The binder covered a surface of the bacterial molybdopterin synthase catalytic subunit formed by strands, neighbouring loops and parts of helices.

Target sequence: MESCAFSVQVQTGRFDAGGEMAALASRPDVGAQVCFIGQVRDFGDQSGVMALELEHYPGMTEKSLLAILDTARQRWPLSAARVVHRVGYLPLGEPIVLVLTASAHRRDAFAACEFIMDYLKHDAPFWKKEHTQAGSHWVEAKSSDQQAVQRWG

Starting binder sequence: GKRPIKHAYKLLPRFEGGKFILDLYKITYLEGDEPEITGEVDKSTMRLLKKEILRKLARVRKVAKRFMDAEEFAEHKREYKKAMEVVNAN

Predicted complex (target, then binder):
């Protein structure tokens, strides 16, 4: 049994989404889980993406993600929530992030998962470098990320 | 016993025990209380390092302001000023 119902992990290696879901399913008050997986694809800001490289701010990344989870648990009656985020060099198709929310009712799990992802993209200190056939570049912050968090306002 | 100092061009911000720590490897520093830029680099390498350092410091300050408590942030401001002095001296 997991020792903490609200947790974050930052790692270079792959995560096991099925295992993460199974661990939360054992909790007696869970009636719904929502799992979001982000992955590397070719629809970034430029065509021809071959890989993402992710850097982060160790210590503060974890602190910021936990603060986002704390805000979500205050807004929705969640049984559990978990974020596993990868860093380092991630080729095309690799999973990047897992967001898992669990609650008695599906509406809360869906809303919280979407909230956590929107705020993760806006607030968490990840820096993304896209590697393309033409070279590499750091991905700039987007106004759409700011707009996404404003709706929770 | 500290690790040998080696030059590598990498900036690594960290937050440990309520303190902002900026590790800078011109040749590699993995542990330290404050960032160091060591050795001499040509102008183009320095411009690249400075731009990347400033980009990361801007995000570091934004994240710190949002998520640190008042005591943590006061310490962060002192260490941020030290880091900016090092960057601006090069």
């Amino acid at each position: 049994m997991e020792s903490c119902a609200f947790s974050v992990q930052v790692q270079t290696g792959r995560f096991d989404a099925g295992g993460e879901m199974a661990a939360l399913a054992s909790r007696p008050d869970v009636g719904a889980q929502v799992c979001f997986i982000g992955q590397v694809r070719d629809f970034g800001d430029q065509s021809g993406v071959m890989a993402l490289e992710l850097e982060h701010y160790p210590g503060m990344t974890e602190k910021s993600l936990l603060a986002i989870l704390d805000t979500a648990r205050q807004r929705w009656p969640l049984s559990a929530a978990r974020v596993v985020h990868r860093v380092g060099y991630l080729p095309l198709g690799e999973p990047i992030v897992l967001v898992l929310t669990a609650s008695a009712h599906r509406r809360d799990a869906f809303a919280a998962c979407e909230f956590i992802m929107d705020y993760l993209k806006h607030d968490a200190p990840f820096w993304k470098k896209e590697h393309t056939q033409a070279g590499s570049h750091w991905v700039e912050a987007k106004s759409s990320d700011q707009q996404a968090v404003q709706r929770w306002g | 016993g500290k690790r040998p100092i080696k030059h590598a061009y990498k900036l690594l911000p960290r937050f440990e025990g309520g303190k902002f720590i900026l590790d800078l490897y011109k040749i590699t520093y993995l542990e330290g209380d404050e960032p160091e830029i060591t050795g001499e680099v040509d102008k183009s390498t320095m411009r690249l390092l400075k731009k990347e350092i400033l980009r990361k410091l801007a995000r570091v300050r934004k994240v710190a302001k949002r998520f640190m408590d008042a005591e943590e942030f006061a310490e962060h401001k002192r260490e941020y000023k030290k880091a900016m002095e090092v960057v601006n001296a090069n």

On the target, the strands contributed Glu55, His56, Trp127 and Trp138, and the loops Tyr57 to Gly59, Ala124, Pro125 and Glu140. The helices added Met60, Lys63, Ser64, Ala67, His122 and Asp123. All structures and outcomes came from a prediction model rather than measurement, and real binding may differ.

The starting design, a 90-residue minibinder, had no reliably placed binding pose. Each trial mutated the best binder so far, called the working design, and was compared with it.

Trial 1 introduced E72Y in the binder's second helix, where Glu72 had no assignable contacts. The predicted consequence for complex formation was a loss. The pose remained uncertain, so no contact could explain the result, and the mutation was dropped.

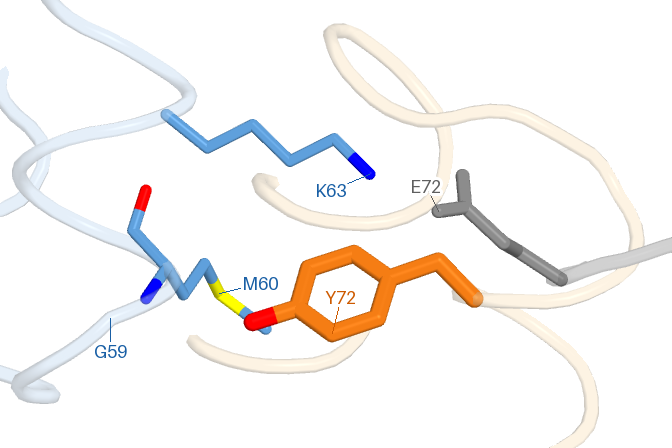
E72Y near target Gly59, Met60 and Lys63, with the old side chain gray, the new one orange and target residues blue. Here and below, any dashes link polar atoms that lie close in one sampled model; the discussion ignores those that don't recur across predictions.

Trial 2 combined P13A/K56V/R66K, in the first strand and first helix, again at positions with no known partners. The variant was expected to be less able to bind. It too lacked a settled pose, and none of the three mutations could be singled out or was retained.

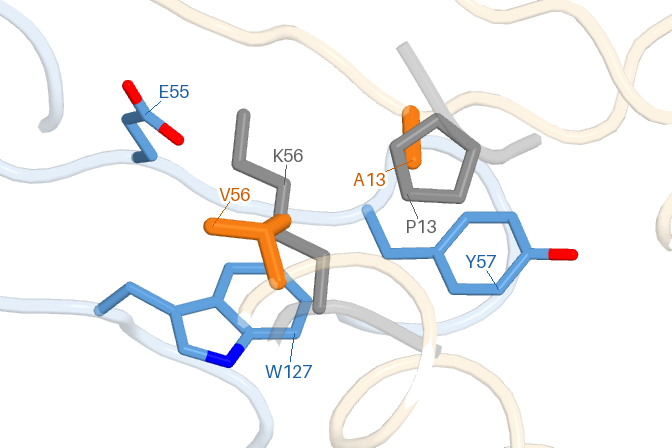
P13A/K56V with target Glu55, Tyr57 and Trp127.

Trial 3 made R59K in the first helix, where the contacts of Arg59 were likewise undefined. Predicted binding strength grew, and the variant became the working design. A pose emerged in which binder Lys59 lay against target Pro125 and Trp127 and hydrogen-bonded to the backbone of Phe126. Lysine's slender chain may have suited those rings while delivering its amine to the backbone, although the contacts did not show why arginine had not done likewise.

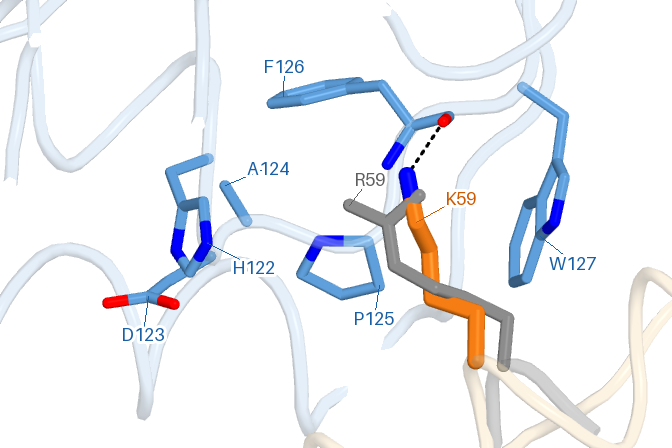
R59K with target His122 through Trp127.

Trial 4 applied K59Q to the same lysine, with its contacts to target Pro125, Phe126 and Trp127. The modelled effect on complex formation was a large loss. The pose became uncertain again, and Lys59 was kept. Glutamine is shorter and uncharged, so reach, charge or both probably mattered here.

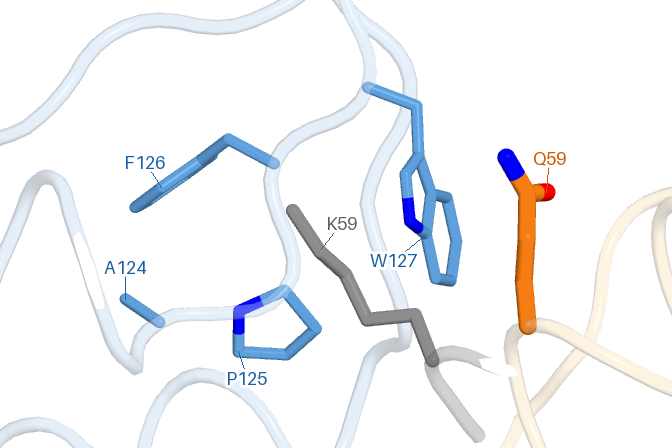
K59Q with target Ala124, Pro125, Phe126 and Trp127.

Trial 5 placed L12E in the first strand, where Leu12 had no persistent contact with the target. The variant was predicted to bind better and was carried forward. Glu12 made no lasting contact either. Elsewhere, binder Arg55 exchanged its salt bridge with target Glu140 for packing on Trp138, and binder Phe67 met target Met60. The benefit therefore appeared to be indirect.

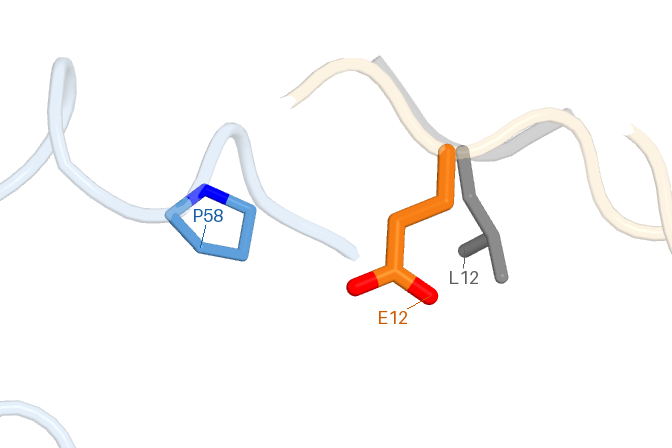
L12E with target Pro58.

Trial 6 combined K26E/K56V/V63T. In the binder's second strand, Lys26 had no regular partner. In its first helix, Lys56 formed a salt bridge with target Glu55 and rested on Trp127, while Val63 packed against target Tyr57, Met60 and Pro125. Computed binding strength fell, and the set was discarded. Glu26 found no partner, Val56 lacked the salt bridge and only grazed Trp127, and Thr63 lost Tyr57. Any of these changes could have contributed.

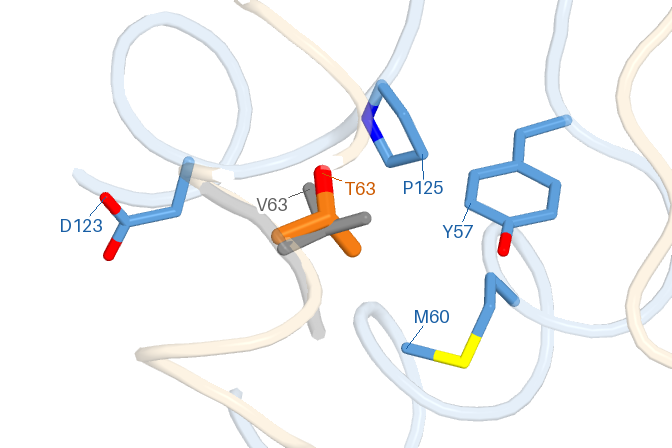
V63T with target Tyr57, Met60, Asp123 and Pro125.

Trial 7 isolated V63T, changing the valine that lay against target Tyr57, Met60 and Pro125. The result was a large predicted loss in complex formation, and the mutation was not adopted. Binder Thr63 kept Met60 and Pro125 but not Tyr57, and binder Phe67 came away from Met60. Threonine replaces one methyl of valine with a hydroxyl, which plausibly suited this nonpolar patch poorly in this pose and sequence.

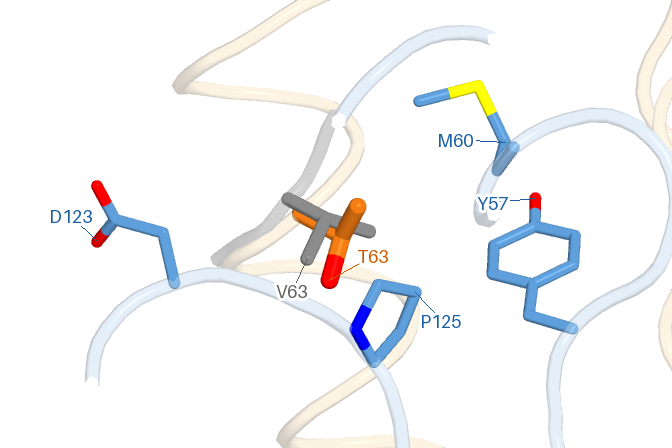
V63T with target Tyr57, Met60, Asp123 and Pro125.

Trial 8 isolated K26E, reversing the charge of a lysine that had no consistent target contact. The binder was expected to be less able to bind, so Lys26 stayed. Glu26 also remained unengaged, and the contacts offered no explanation.

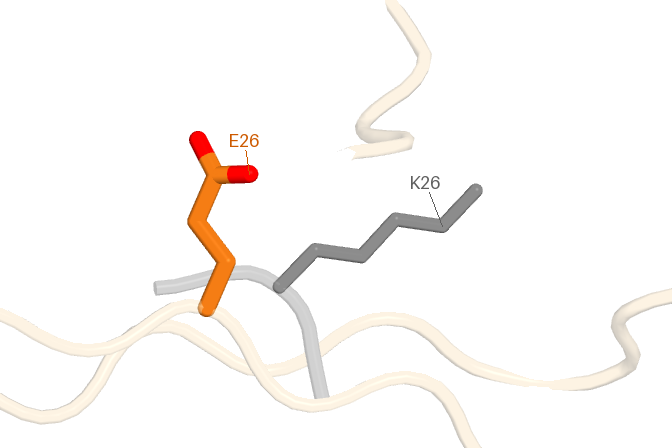
K26E, with the old binder superimposed on the new pose and no target residue near enough to draw.

Trial 9 combined L49T/K56V/V63T. Binder Leu49 lay in a loop without stable target contacts, Lys56 engaged target Glu55 and Trp127, and Val63 touched target Tyr57, Met60 and Pro125. Predicted binding strength grew greatly, and this variant became the working design.

The pose shifted. Binder Val56 packed on target Trp127 and binder Thr63 on target Tyr57 and Met60, while Thr49 stayed off the interface. Binder Pro13 left Tyr57 and Trp127, and binder Phe15 left Tyr57. In their place, binder Leu24 covered both rings, and binder Tyr9 reached Met60. The set differed from that of trial 6 only in carrying L49T instead of K26E, but L49T was never tested alone. The gain probably reflected the new seating of the whole combination, which accommodated a threonine that had been costly by itself.

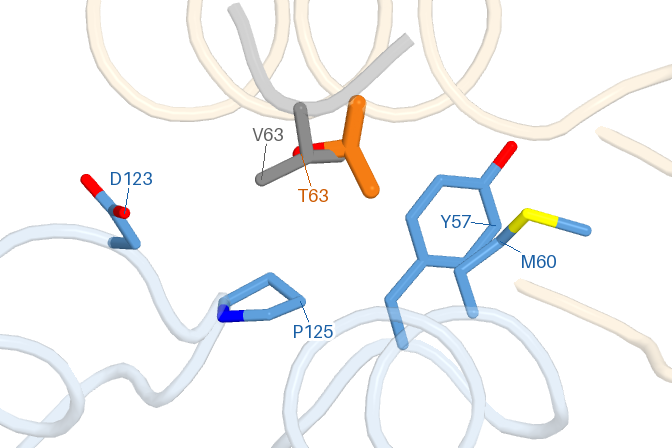
V63T with target Tyr57, Met60, Asp123 and Pro125.

Trial 10 made K26Y at a lysine that now lay against target Pro58 and Gly59. No real difference in complex formation was predicted, and the working design stood. Binder Tyr26 covered the same residues, while binder Tyr9 added target Gly59 and binder Phe67 added target Met60. Either a ring or the hydrocarbon part of lysine seemed adequate against this loop.

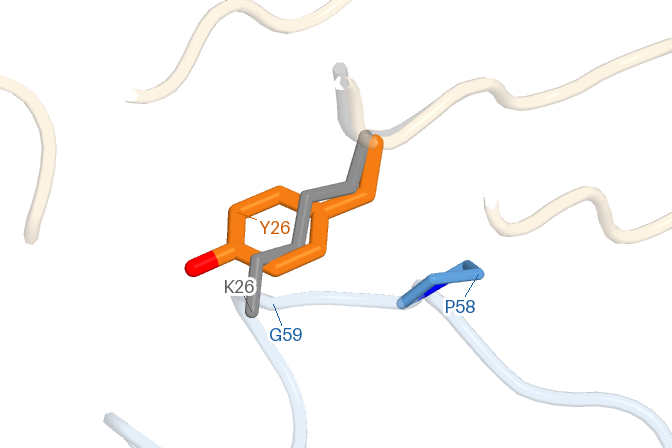
K26Y with target Pro58 and Gly59.

Trial 11 used E12L to restore the original leucine in place of a glutamate that still had no target partner. The variant was expected to bind about as well, and Glu12 was retained. Leu12 made no lasting contact, and the earlier advantage of glutamate apparently did not extend to the shifted pose.

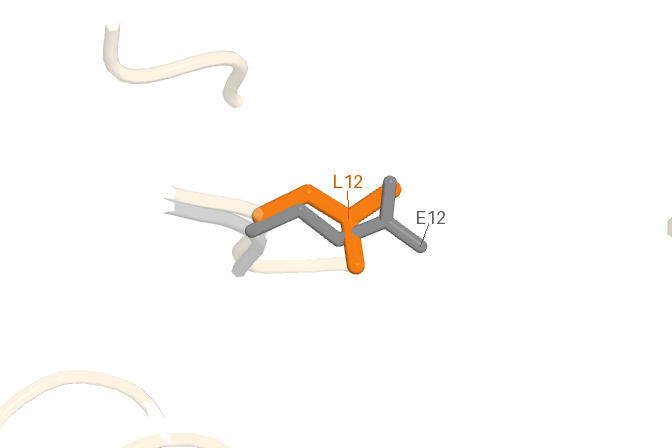
E12L, with no target residue near enough to draw.

Trial 12 introduced R66K in the first helix, where Arg66 formed a salt bridge with target Asp123. Modelled binding strength held steady, and the working design was unchanged. The shorter Lys66 made no persistent contact, and binder Lys59 lost its hydrogen bond to the backbone of target His122. Both interactions thus appeared dispensable.

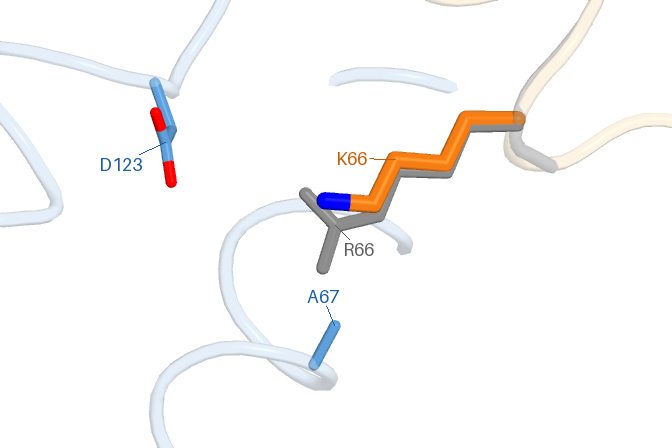
R66K with target Ala67 and Asp123.

Trial 13 made M68W in the loop after the first helix, where Met68 touched target Met60. The computed consequence for complex formation was a loss, and methionine was kept. Binder Trp68 spread over target Tyr57, Met60 and Lys63, and binder Tyr9 gained Tyr57 and Gly59. However, binder Thr63 moved from Tyr57 to Pro125, binder Lys59 left Pro125, and binder Phe67 left target Lys63. The bulky indole may have disturbed the seating of the helix by more than its own packing repaid.

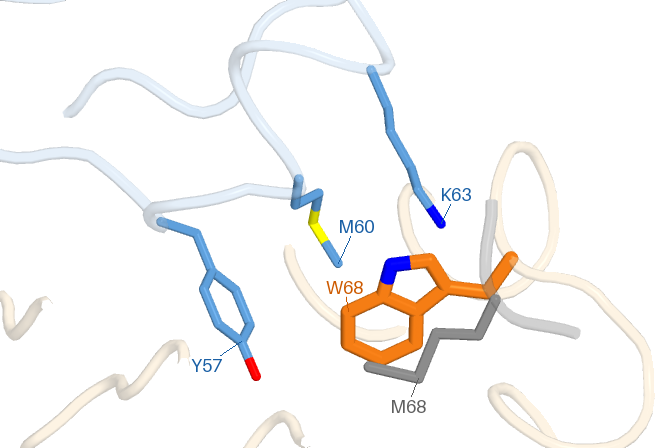
M68W with target Tyr57, Met60 and Lys63.

Trial 14 combined E52D/K59R/E72D. Binder Glu52 rested on target Trp138, and binder Glu72 only brushed target Lys63. Binder Lys59 hydrogen-bonded to the backbone of target His122 and Asp123 and packed on Pro125 and Trp127. The variant was predicted to be about as able to bind and was not taken forward. Asp52 kept Trp138, while Asp72 had no regular contact. Arg59 extended the backbone bonding to Ala124 and Phe126 and kept Trp127, but lost Pro125. In this context arginine seemed acceptable, perhaps trading packing for hydrogen bonds, although the accompanying mutations could have masked an effect.

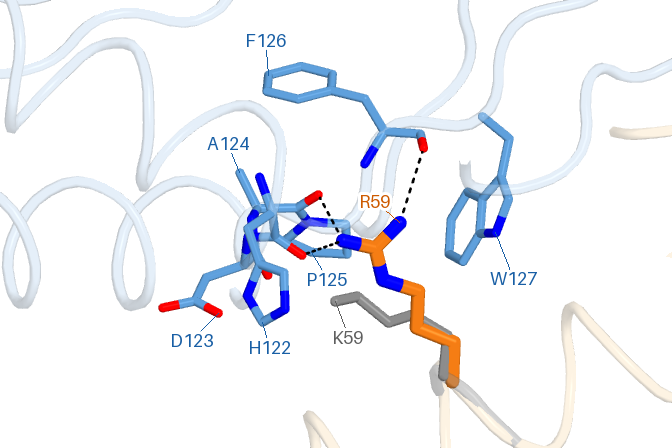
K59R with target His122 through Trp127.

Trial 15 placed Y9L in the first strand, where Tyr9 packed on target Met60. Expected binding strength persisted, and Tyr9 stayed. Binder Leu9 touched target Tyr57, Gly59, Met60 and Lys63. Binder Lys10 gained a backbone hydrogen bond to Tyr57, and binder Glu72 a salt bridge with Lys63. Meanwhile, binder Lys26 left Gly59, binder Lys59 left Pro125, and binder Thr63 moved from Tyr57 to Pro125. These gains and losses may have cancelled.

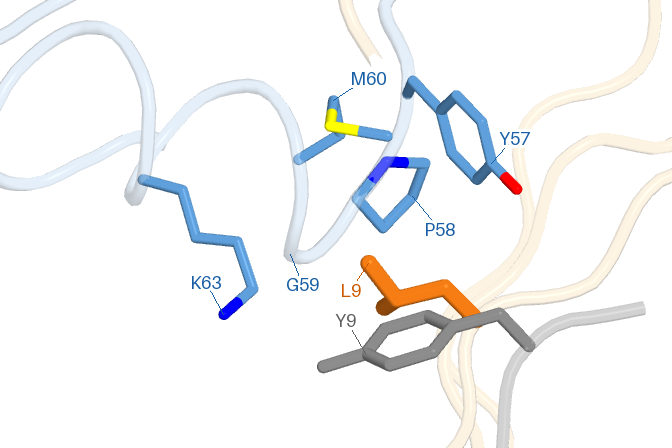
Y9L with target Tyr57, Pro58, Gly59, Met60 and Lys63.

Trial 16 combined L24I/R47H/F67Y. Binder Leu24 covered target Tyr57 and Trp127, binder Arg47 in the third strand made a backbone hydrogen bond to target Trp138, and binder Phe67 lay on target Lys63, Ser64 and Ala67. The predicted effect on complex formation was negligible, and the set was not adopted. Each new residue kept its predecessor's partners, probably because two substitutions were conservative and the bond at position 47 used the main chain. Binder Ser44 shifted its packing from target Pro58 to Glu55, and binder Lys59 lost its bond to target His122.

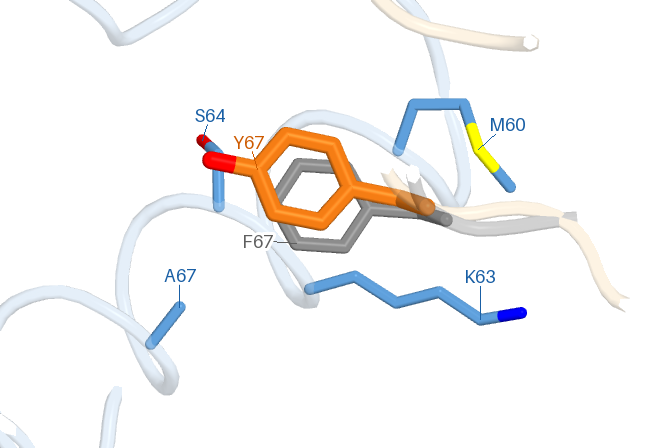
F67Y with target Met60, Lys63, Ser64 and Ala67.

Trial 17 made L48Y in the third strand, where Leu48 packed against target Trp138. The variant was expected to be less able to bind, and leucine was retained. Binder Tyr48 touched target Trp127 and Trp138 and hydrogen-bonded to Glu55 and Trp127. Binder Met46 gained target Glu53 and Leu54, and binder Tyr9 gained target Gly59. However, binder Lys26 and Asp42 both left target Pro58, and Lys26 also left Gly59. Fitting the larger ring may have pulled the binder's strands away from that loop.

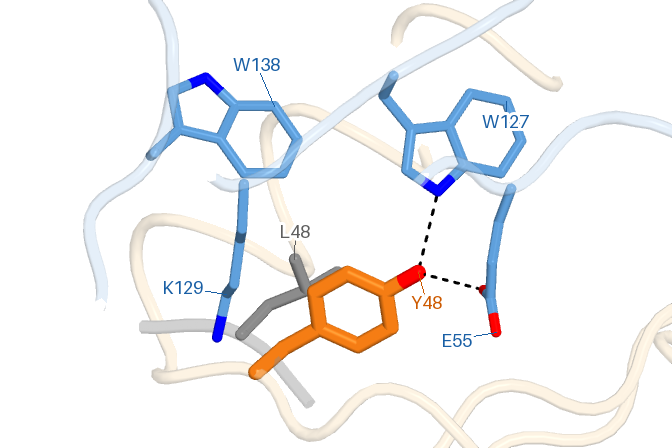
L48Y with target Glu55, Trp127, Lys129 and Trp138.

Trial 18 introduced R55Q in the first helix, where Arg55 lay against target Glu140 and formed a salt bridge with it. Predicted binding strength was essentially unchanged, and the working design stood. Binder Gln55 had no lasting contact, suggesting that this charge pair contributed little, possibly because binder Lys51 also paired with Glu140 in the working design.

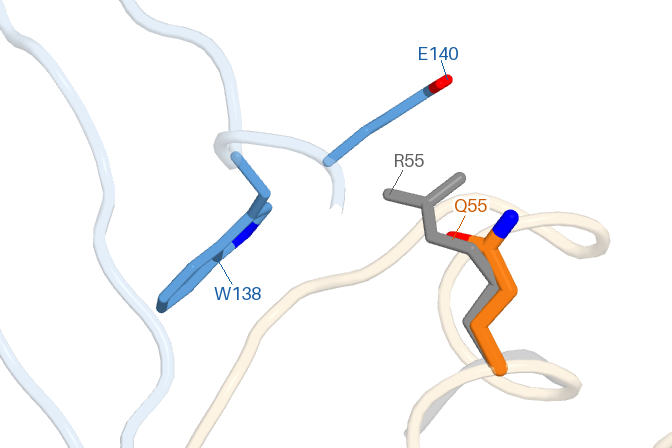
R55Q with target Trp138 and Glu140.

The best design overall was that of trial 9, carrying L12E/L49T/K56V/R59K/V63T. It was predicted to bind far better than the starting design, with a confidently modelled interface.

Final binder sequence: GKRPIKHAYKLEPRFEGGKFILDLYKITYLEGDEPEITGEVDKSTMRLTKKEILRVLAKVRKTAKRFMDAEEFAEHKREYKKAMEVVNAN

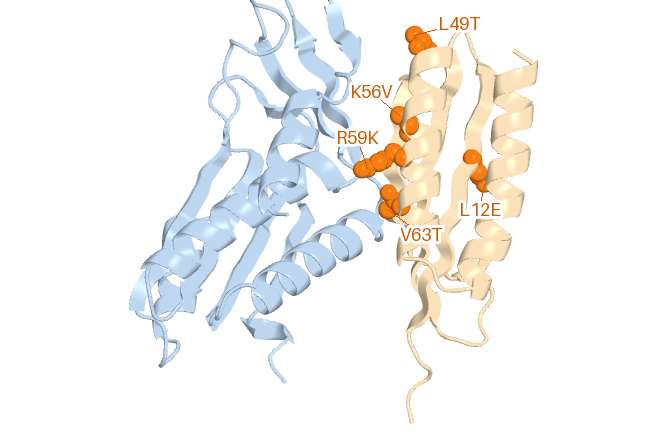
The final complex, with the target pale blue, the binder pale orange and side chains that differ from the start shown as orange spheres.

The predictions favored moderately sized, largely nonpolar side chains over the target's Tyr57, Met60, Trp127 and Trp138. Binder Leu24, Val56 and Val60 covered the Tyr57 and Trp127 rings, binder Met46 and Leu48 met Trp138, and binder Tyr9, Thr63 and Met68 met Met60. Threonine at binder position 63 was favored only within the combination that shifted the pose. An aromatic residue at binder position 67 suited the target helix at Lys63, Ser64 and Ala67, and lysine or tyrosine at binder position 26 suited target Pro58 and Gly59.

The clearest polar preference was at binder position 59, for a long, positively charged side chain able to lie on target Trp127 and hydrogen-bond to the nearby backbone. Lysine was favored, with arginine tolerated in one later combination. Binder Ser44 and the main chain of Arg47 added hydrogen bonds to the target's strands, whereas the salt bridges from binder Arg55 and Arg66 could each be lost at little predicted cost.

The predictions disfavored glutamine at binder position 59, glutamate at 26 in the earlier pose, tyrosine at 48 and tryptophan at 68. The two bulky aromatics gained contacts of their own while loosening others, so the predictions favored preserving the fit of the whole surface over enlarging a single side chain.